Student: The target is a glutathione S-transferase N-terminal domain protein from Shewanellaceae, possibly just one domain of it: MKLLCSLASPYARCVRTLIRYLGIKDIEEVLVNPMENTAELLDVNPLGQIPCLITNDGVPIFDSEVIMRYLDAELGEQQMFGGQVNNWVLQCQYSMIKGLIDSAVKLRQEQMREEEGVRSAFWTSRFEQALLRGLMQMEHQSVITQATIQAPQLALICLLDYVDFRHPELDWRKVAPATSLWFSEMRDLPAFVETRPA

The starting design is a 90-residue minibinder: GLSPAEIIARLLLRLQQRYELSKNAKNSKSPKYIISDEHFKRHFKRLLEAAKEQGISPEEIIEAVEQEAKENKDDKEAAKIVIKLIKENS

Structure prediction before any mutation:
């Protein structure tokens, strides 16, 4: 199988980390820049977004969540998302963390608009505050006190490394000190060391 | 919400549990719990230092660990090891 991805994208990292964490072999990682609008990417994903998985039969699978669920079901024995469709606690945790990843990426997109002179103070503040509120609220949830790593924990580690990478001025540790302690351990696990954003 | 001592206690228990899973994963196809002795020692010490910086005594952590094991039998074995290690490092 082939994964169209990048080294900086937190969405691509969720997939790249899941592959390593589960010990999945024989997936070729192909680096693409989605902003270049290459035929290689657009022919398999009309949204022009990474990550995109191409199966051995040539079937494109996207977005990152669908890729993660596919790999977990086919090769991960359903350990990351669970075998039960109605595990709503896990589903809500993952959905919230993916929404925080979205806010972090949108915040980065606003930073990039600075060069065009069209960066929005309103949207910048909105995304920053969503990140702080979400992490503060998560401090009171079971995500960081669970012994096993499933999709929510994996996504949270990817989110926090991305925030540190792109948004170092955002002091999220002030509102989520327990999460900060948990994260300092989690990010040192081999799959997460191997996939740090670059 | 959880007190700072309860948070530290849970993080110590989960670190110990992950370390035990790593040692028991001999023929696993998945490297998901590969935790070296160095990783365990470093992060166990980091959690104790975080507790000390917050003014949490080793006794307070031990009490929180004992309470967690009382409420969840799956934590009992990890709690024994964590308490022993706290006492050895105090």
């Amino acid at each position: 199988m082939k994964l169209l991805c990048s080294l900086a994208s937190p969405y691509a990292r969720c997939v790249r980390t899941l592959i390593r964490y589960l010990g999945i072999k024989d997936i070729e990682e192909v680096l693409v820049n989605p902003m270049e609008n290459t035929a290689e990417l657009l022919d398999v994903n009309p949204l022009g977004q990474i990550p995109c998985l191409i199966t051995n039969d040539g079937v494109p699978i996207f977005d990152s969540e669908v890729i993660m669920r596919y790999l977990d079901a086919e090769l991960g024995e359903q350990q990351m998302f669970g075998g039960q469709v109605n595990n709503w606690v896990l589903q809500c945790q993952y959905s919230m963390i993916k929404g925080l990843i979205d806010s972090a990426v949108k915040l980065r997109q606003e930073q990039m608009r600075e060069e065009e002179g069209v960066r929005s103070a309103f949207w910048t503040s909105r995304f920053e505050q969503a990140l702080l509120r979400g992490l503060m609220q998560m401090e009171h949830q079971s995500v960081i006190t669970q012994a096993t790593i499933q999709a929510p924990q994996l996504a949270l580690i990817c989110l926090l490394d991305y925030v540190d990478f792109r948004h170092p001025e955002l002091d999220w540790r002030k509102v989520a000190p327990a999460t900060s302690l948990w994260f300092s351990e989690m990010r040192d696990l081999p799959a997460f060391v191997e996939t740090r954003p670059a | 919400g959880l007190s700072p001592a309860e948070i530290i206690a849970r993080l110590l228990l989960r670190l110990q549990q992950r370390y035990e899973l790593s040692k028991n994963a001999k023929n696993s196809k998945s490297p998901k719990y590969i935790i070296s002795d160095e990783h365990f020692k470093r992060h166990f010490k980091r959690l104790l230092e975080a507790a000390k910086e917050q003014g949490i005594s080793p006794e307070e952590i031990i009490e929180a660990v004992e309470q967690e094991a009382k409420e969840n039998k799956d934590d009992k074995e990890a709690a024994k090891i964590v308490i022993k290690l706290i006492k050895e490092n105090s």

Where do they meet?

Tutor: The binder's first two helices and the loop between them lie against the target's helical stretch from P177 to P190, its loop around T145, and its Y21 and Q79. Every structure and binding outcome here is a computational estimate, with nothing measured.

Student: What does R46Q do, in the binder's second helix?

Tutor: It is predicted to be harmless, but no gain. Arginine only grazes the target's S184, and glutamine only grazes L181 and S184, so the charge seems to contribute little. The starting design remains the running best.

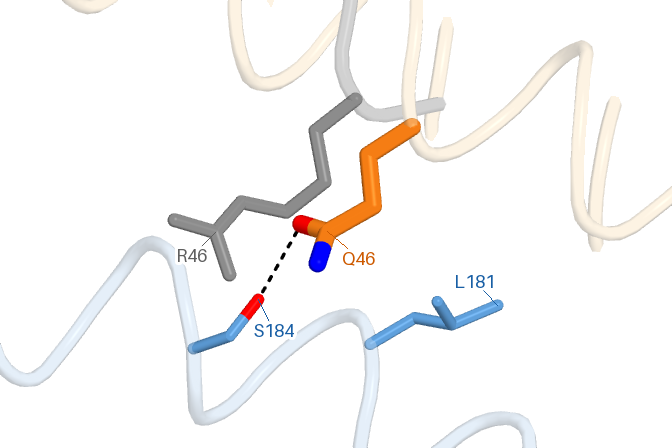
R46Q near target L181 and S184, with the old side chain gray, the new one orange and the target's residues blue. Here and below, any dashes link polar atoms that lie close in one sampled model; the description keeps to bonds found in a majority of the models.

Student: And R18L, in the first helix?

Tutor: It is predicted to diminish binding sharply. Arginine forms a salt bridge with the target's E185 and rests against M186, whereas the leucine variant has no reliably placed complex. Leucine cannot pair with a carboxylate, which may explain the loss. R18 stays.

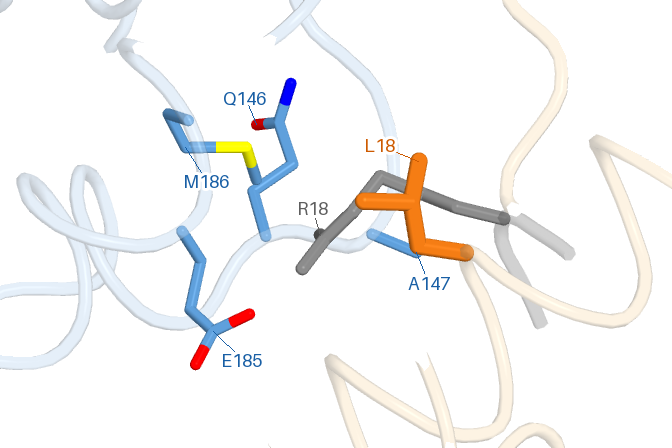
R18L with target Q146, A147, E185 and M186.

Student: What about L47Y, in the second helix?

Tutor: It is predicted to boost binding. Leucine lies against the target's L181. Tyrosine keeps that contact and also reaches E185, with a hydrogen bond, so a ring tipped with a hydroxyl seems to suit this border between greasy and charged surface. Meanwhile the binder's H39 replaces its I35 against target L189. This becomes the running best.

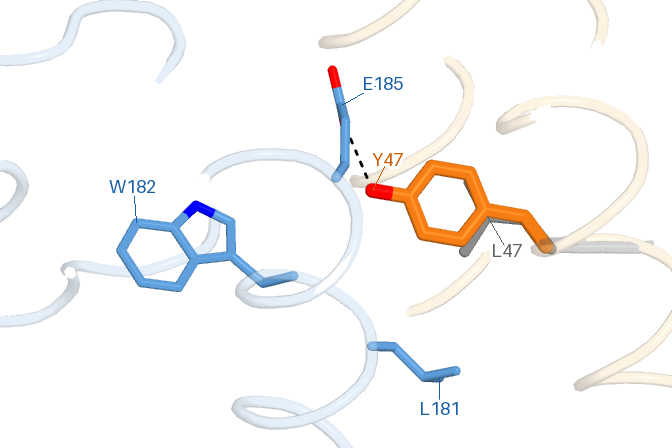
L47Y with target L181, W182 and E185.

Student: Suppose R14E and R18M in the first helix come together with P31I in the loop?

Tutor: That variant scores far below the running best and is dropped. Before, R14 hydrogen-bonds to the backbone of target T145 and lies along T145 to A147, R18 pairs with E185, and P31 touches G23. Afterward, the binder has no dependable placement. Losing the salt bridge is a plausible cause, given R18L, but the three substitutions cannot be separated.

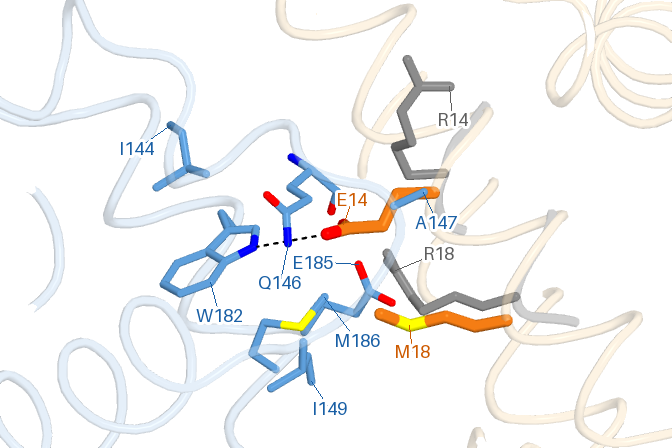
R14E and R18M with target I144, Q146, A147, I149, W182, E185 and M186.

Student: How does I7T fare, early in the first helix?

Tutor: It scores level with the running best and is not kept. Isoleucine sits against the target's A178, while the smaller, polar threonine just brushes I144, T145 and A178. Other contacts come and go, but close packing here looks dispensable.

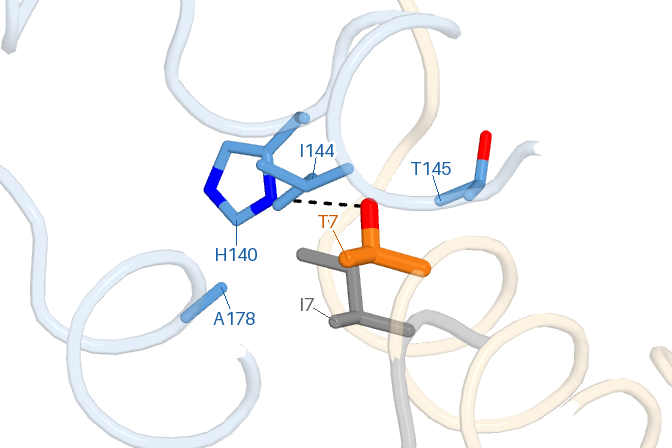
I7T with target H140, I144, T145 and A178.

Student: And P31S in the loop?

Tutor: It is computed to be neutral, so proline stays. Serine trades proline's contact with target G23 for a hydrogen bond to the backbone of target R20. A new hydrogen bond need not bring a net gain.

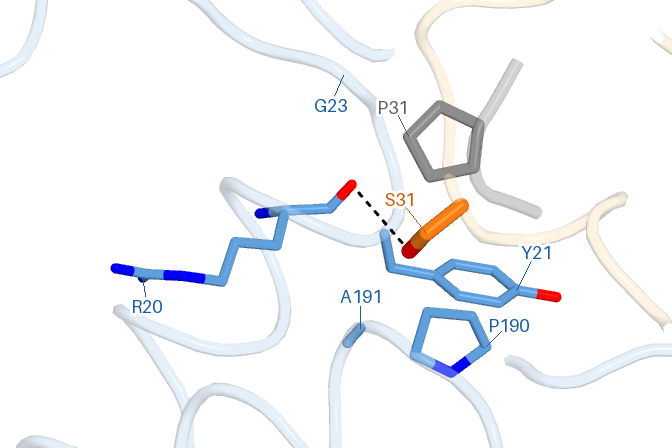
P31S with target R20, Y21, G23, P190 and A191.

Student: What happens with L11I, in the first helix?

Tutor: It gives a poorer predicted binder and is set aside. Leucine nestles against the target's L181 and W182, while isoleucine only skims I144, T145 and A178. The binder's I7 also loses its hold on A178. The two side chains are equal in size, but isoleucine branches closer to the backbone, so shape is the likely problem.

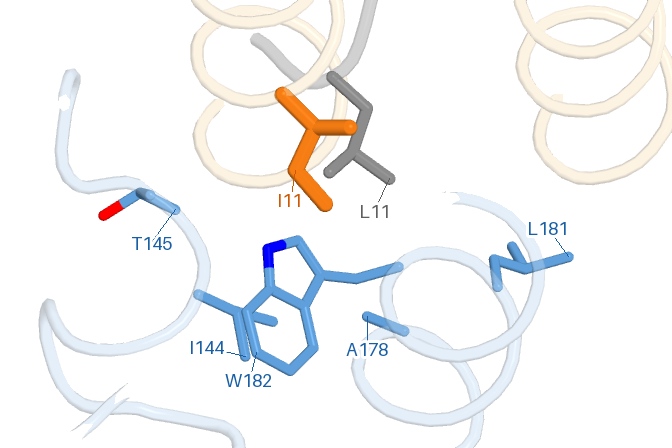
L11I with target I144, T145, A178, L181 and W182.

Student: Back at position 7, what about I7V?

Tutor: It is predicted to be harmless, without displacing the running best. Valine still meets the target's A178 despite having one carbon fewer, which again suggests a tolerant position.

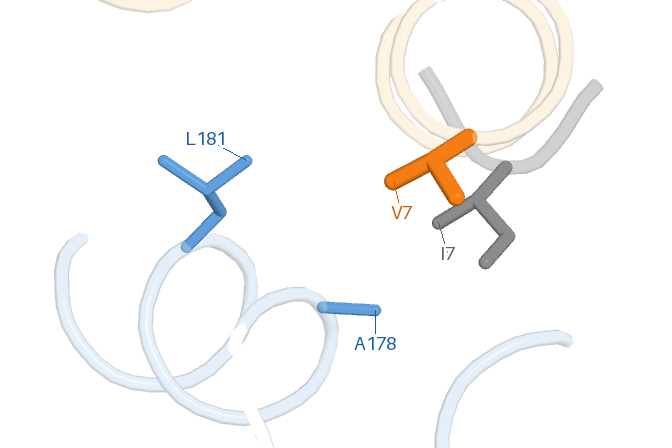
I7V with target A178 and L181.

Student: And P31A?

Tutor: Predicted binding is essentially unchanged, and it is not adopted. Alanine gives up the contact with target G23 and finds no lasting replacement, so that contact probably matters little.

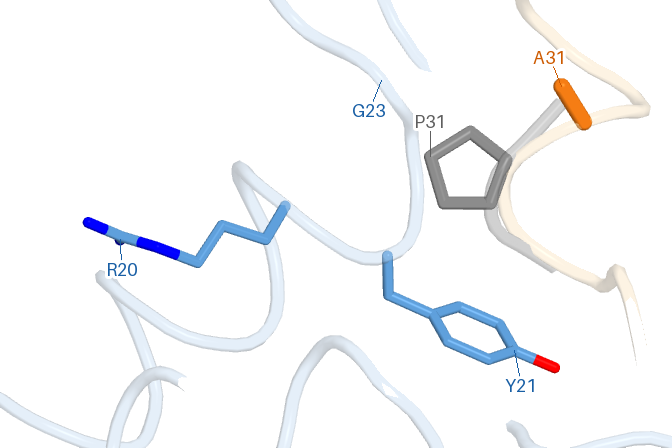
P31A with target R20, Y21 and G23.

Student: What does R18Y do?

Tutor: It is computed to be strongly unfavorable. The salt bridge to target E185 disappears, and tyrosine merely grazes A147. Neither leucine nor tyrosine can stand in for arginine, which points to a need for its positive charge and reach. R18 stays.

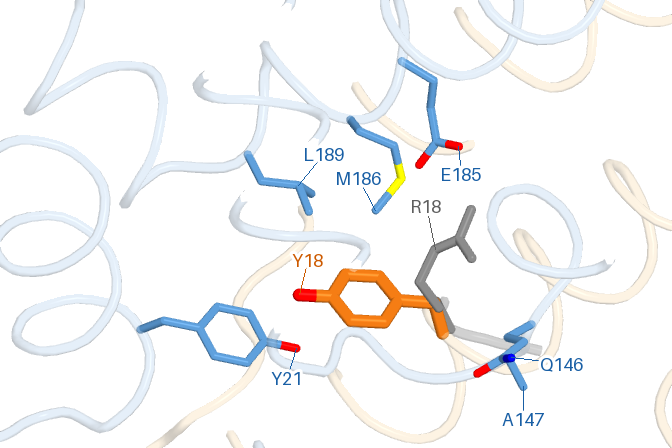
R18Y with target Y21, Q146, A147, E185, M186 and L189.

Student: How about A50I, in the second helix?

Tutor: It scores about even with the running best and is left out. Like alanine, isoleucine touches only the target's L181, so its extra bulk finds no new partner. In the binder's loop, S30 gains a hydrogen bond to target E77, while K32 loses Y21 and Q79.

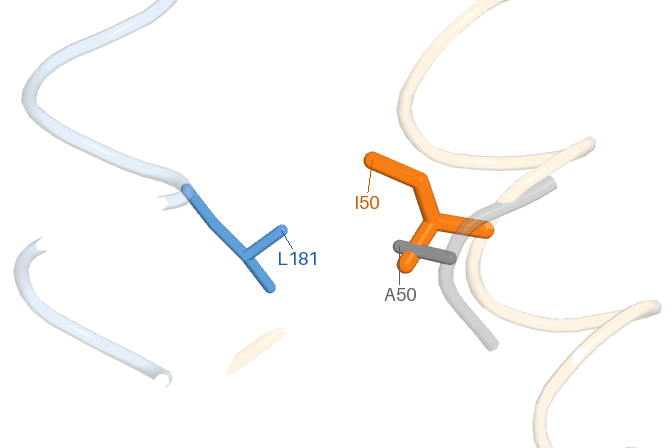
A50I with target L181.

Student: And the charge reversal K29E, in the loop?

Tutor: It is predicted to be harmless and is not carried forward. Neither lysine nor glutamate has a lasting contact with the target, which fits the indifference to charge.

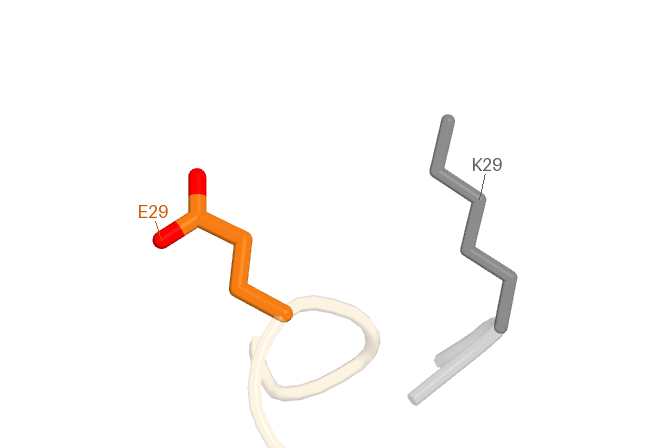
K29E, with the old binder laid onto the new pose and no target residue close enough to draw.

Student: What about R14M?

Tutor: It is computed to be neutral, so arginine stays. Methionine loses the hydrogen bond to the backbone of target T145, but still lies along T145 to A147 and adds I144. A long side chain covering this loop may matter more than a charge.

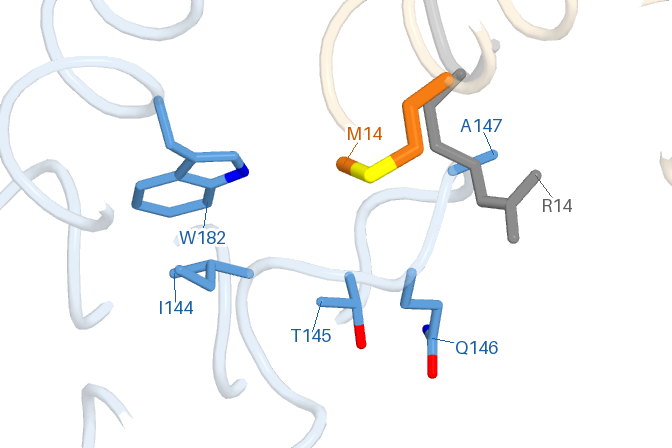
R14M with target I144, T145, Q146, A147 and W182.

Student: What if E6Q, I7T and R10L are combined in the first helix?

Tutor: The combination is predicted to be helpful, and all three join Y47 in the running best. Position 6 has no lasting target contact before or after, T7 loosens the contact with target A178, and L10 rests on T145 as arginine did. These contacts don't explain the gain. I7T was neutral alone, but that leaves the credit unsettled.

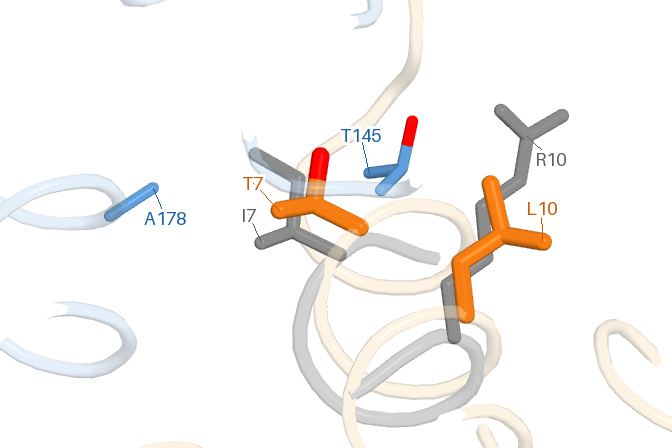
R10L and I7T with target T145 and A178.

Student: And the binder's E20A, in the first helix?

Tutor: It makes no real difference to predicted binding and is not kept. Neither glutamate nor alanine engages the target steadily.

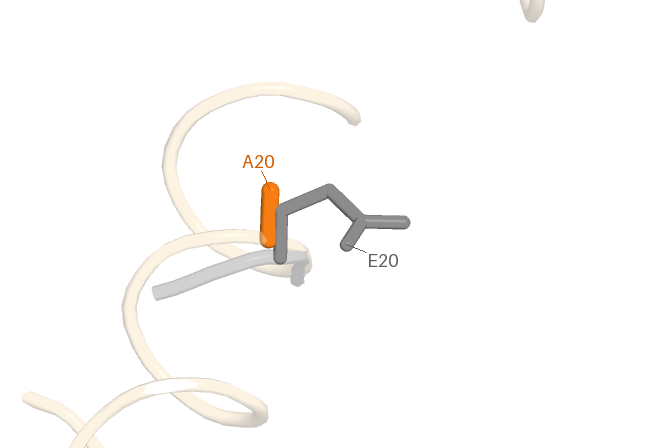
E20A, with no target residue close enough to draw.

Student: How does L10Y do?

Tutor: It is predicted to be harmful, so leucine stays. Both side chains rest on the target's T145, and the binder's Y33 even gains a contact with Y21. The rigid ring may fit less well, though the contacts show no clear cause.

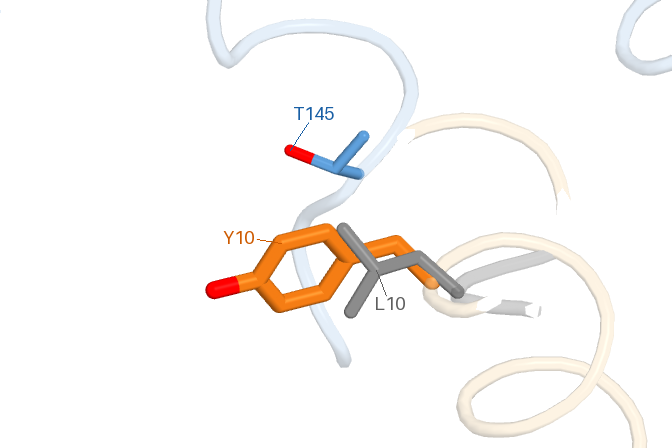
L10Y with target T145.

Student: What about A50L?

Tutor: It is a better predicted binder and becomes the running best. Alanine touches only the target's L181, while leucine spans P177, A178 and L181. The binder also shifts: its L2 forms a backbone-to-backbone hydrogen bond with target H140, its L11 meets I144, and its Y33 hydrogen-bonds to Y21. Its R42 and H43 lose their salt bridge and hydrogen bond to D188. Leucine may cover this nonpolar patch better than isoleucine, although A50I was made on an earlier design and the shift could contribute.

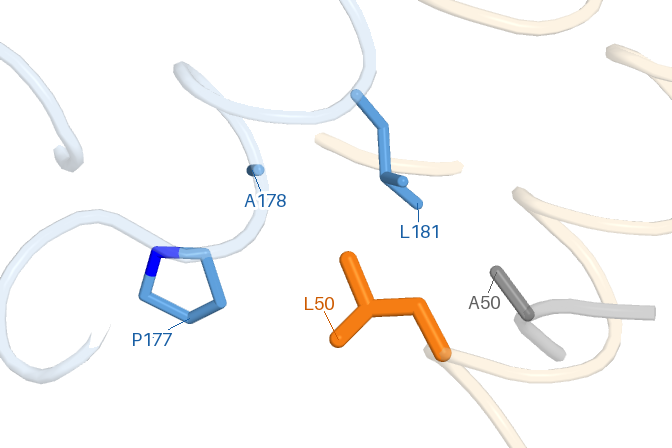
A50L with target P177, A178 and L181.

Student: Which design is best overall?

Tutor: That one, carrying E6Q, I7T, R10L, L47Y and A50L. It is a far better predicted binder than the start, with a confidently modelled interface: GLSPAQTIALLLLRLQQRYELSKNAKNSKSPKYIISDEHFKRHFKRYLELAKEQGISPEEIIEAVEQEAKENKDDKEAAKIVIKLIKENS

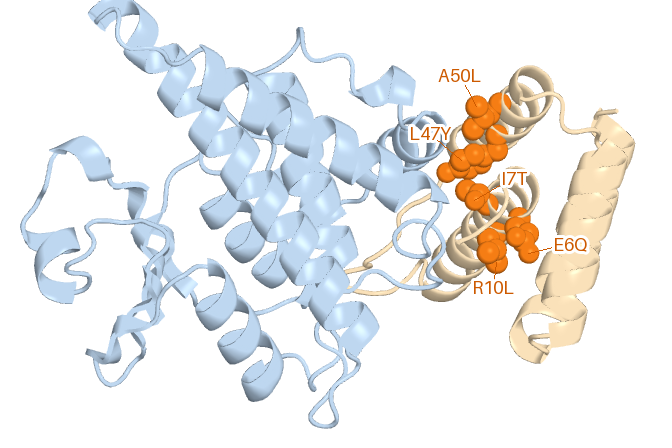
The whole final complex, with the target pale blue, the binder pale orange and side chains that differ from the start as orange spheres.

Student: So what does this target want from a binder?

Tutor: The predictions favor a polar anchor with nonpolar packing beside it. The target's E185 is best served by arginine at binder position 18 and tyrosine at 47, whose ring also covers L181. Leucine is favored at 11, against target I144 and W182, and at 50, across P177, A178 and L181. Along the target's T145 loop, binder position 14 accepts a long arginine or methionine, and position 10 prefers leucine to tyrosine.

Binder positions 7, 20, 29, 31 and 46 tolerate the substitutions tried. The predictions argue against isoleucine at 11, tyrosine at 10 and, most strongly, giving up the arginine at 18 that pairs with the target's E185.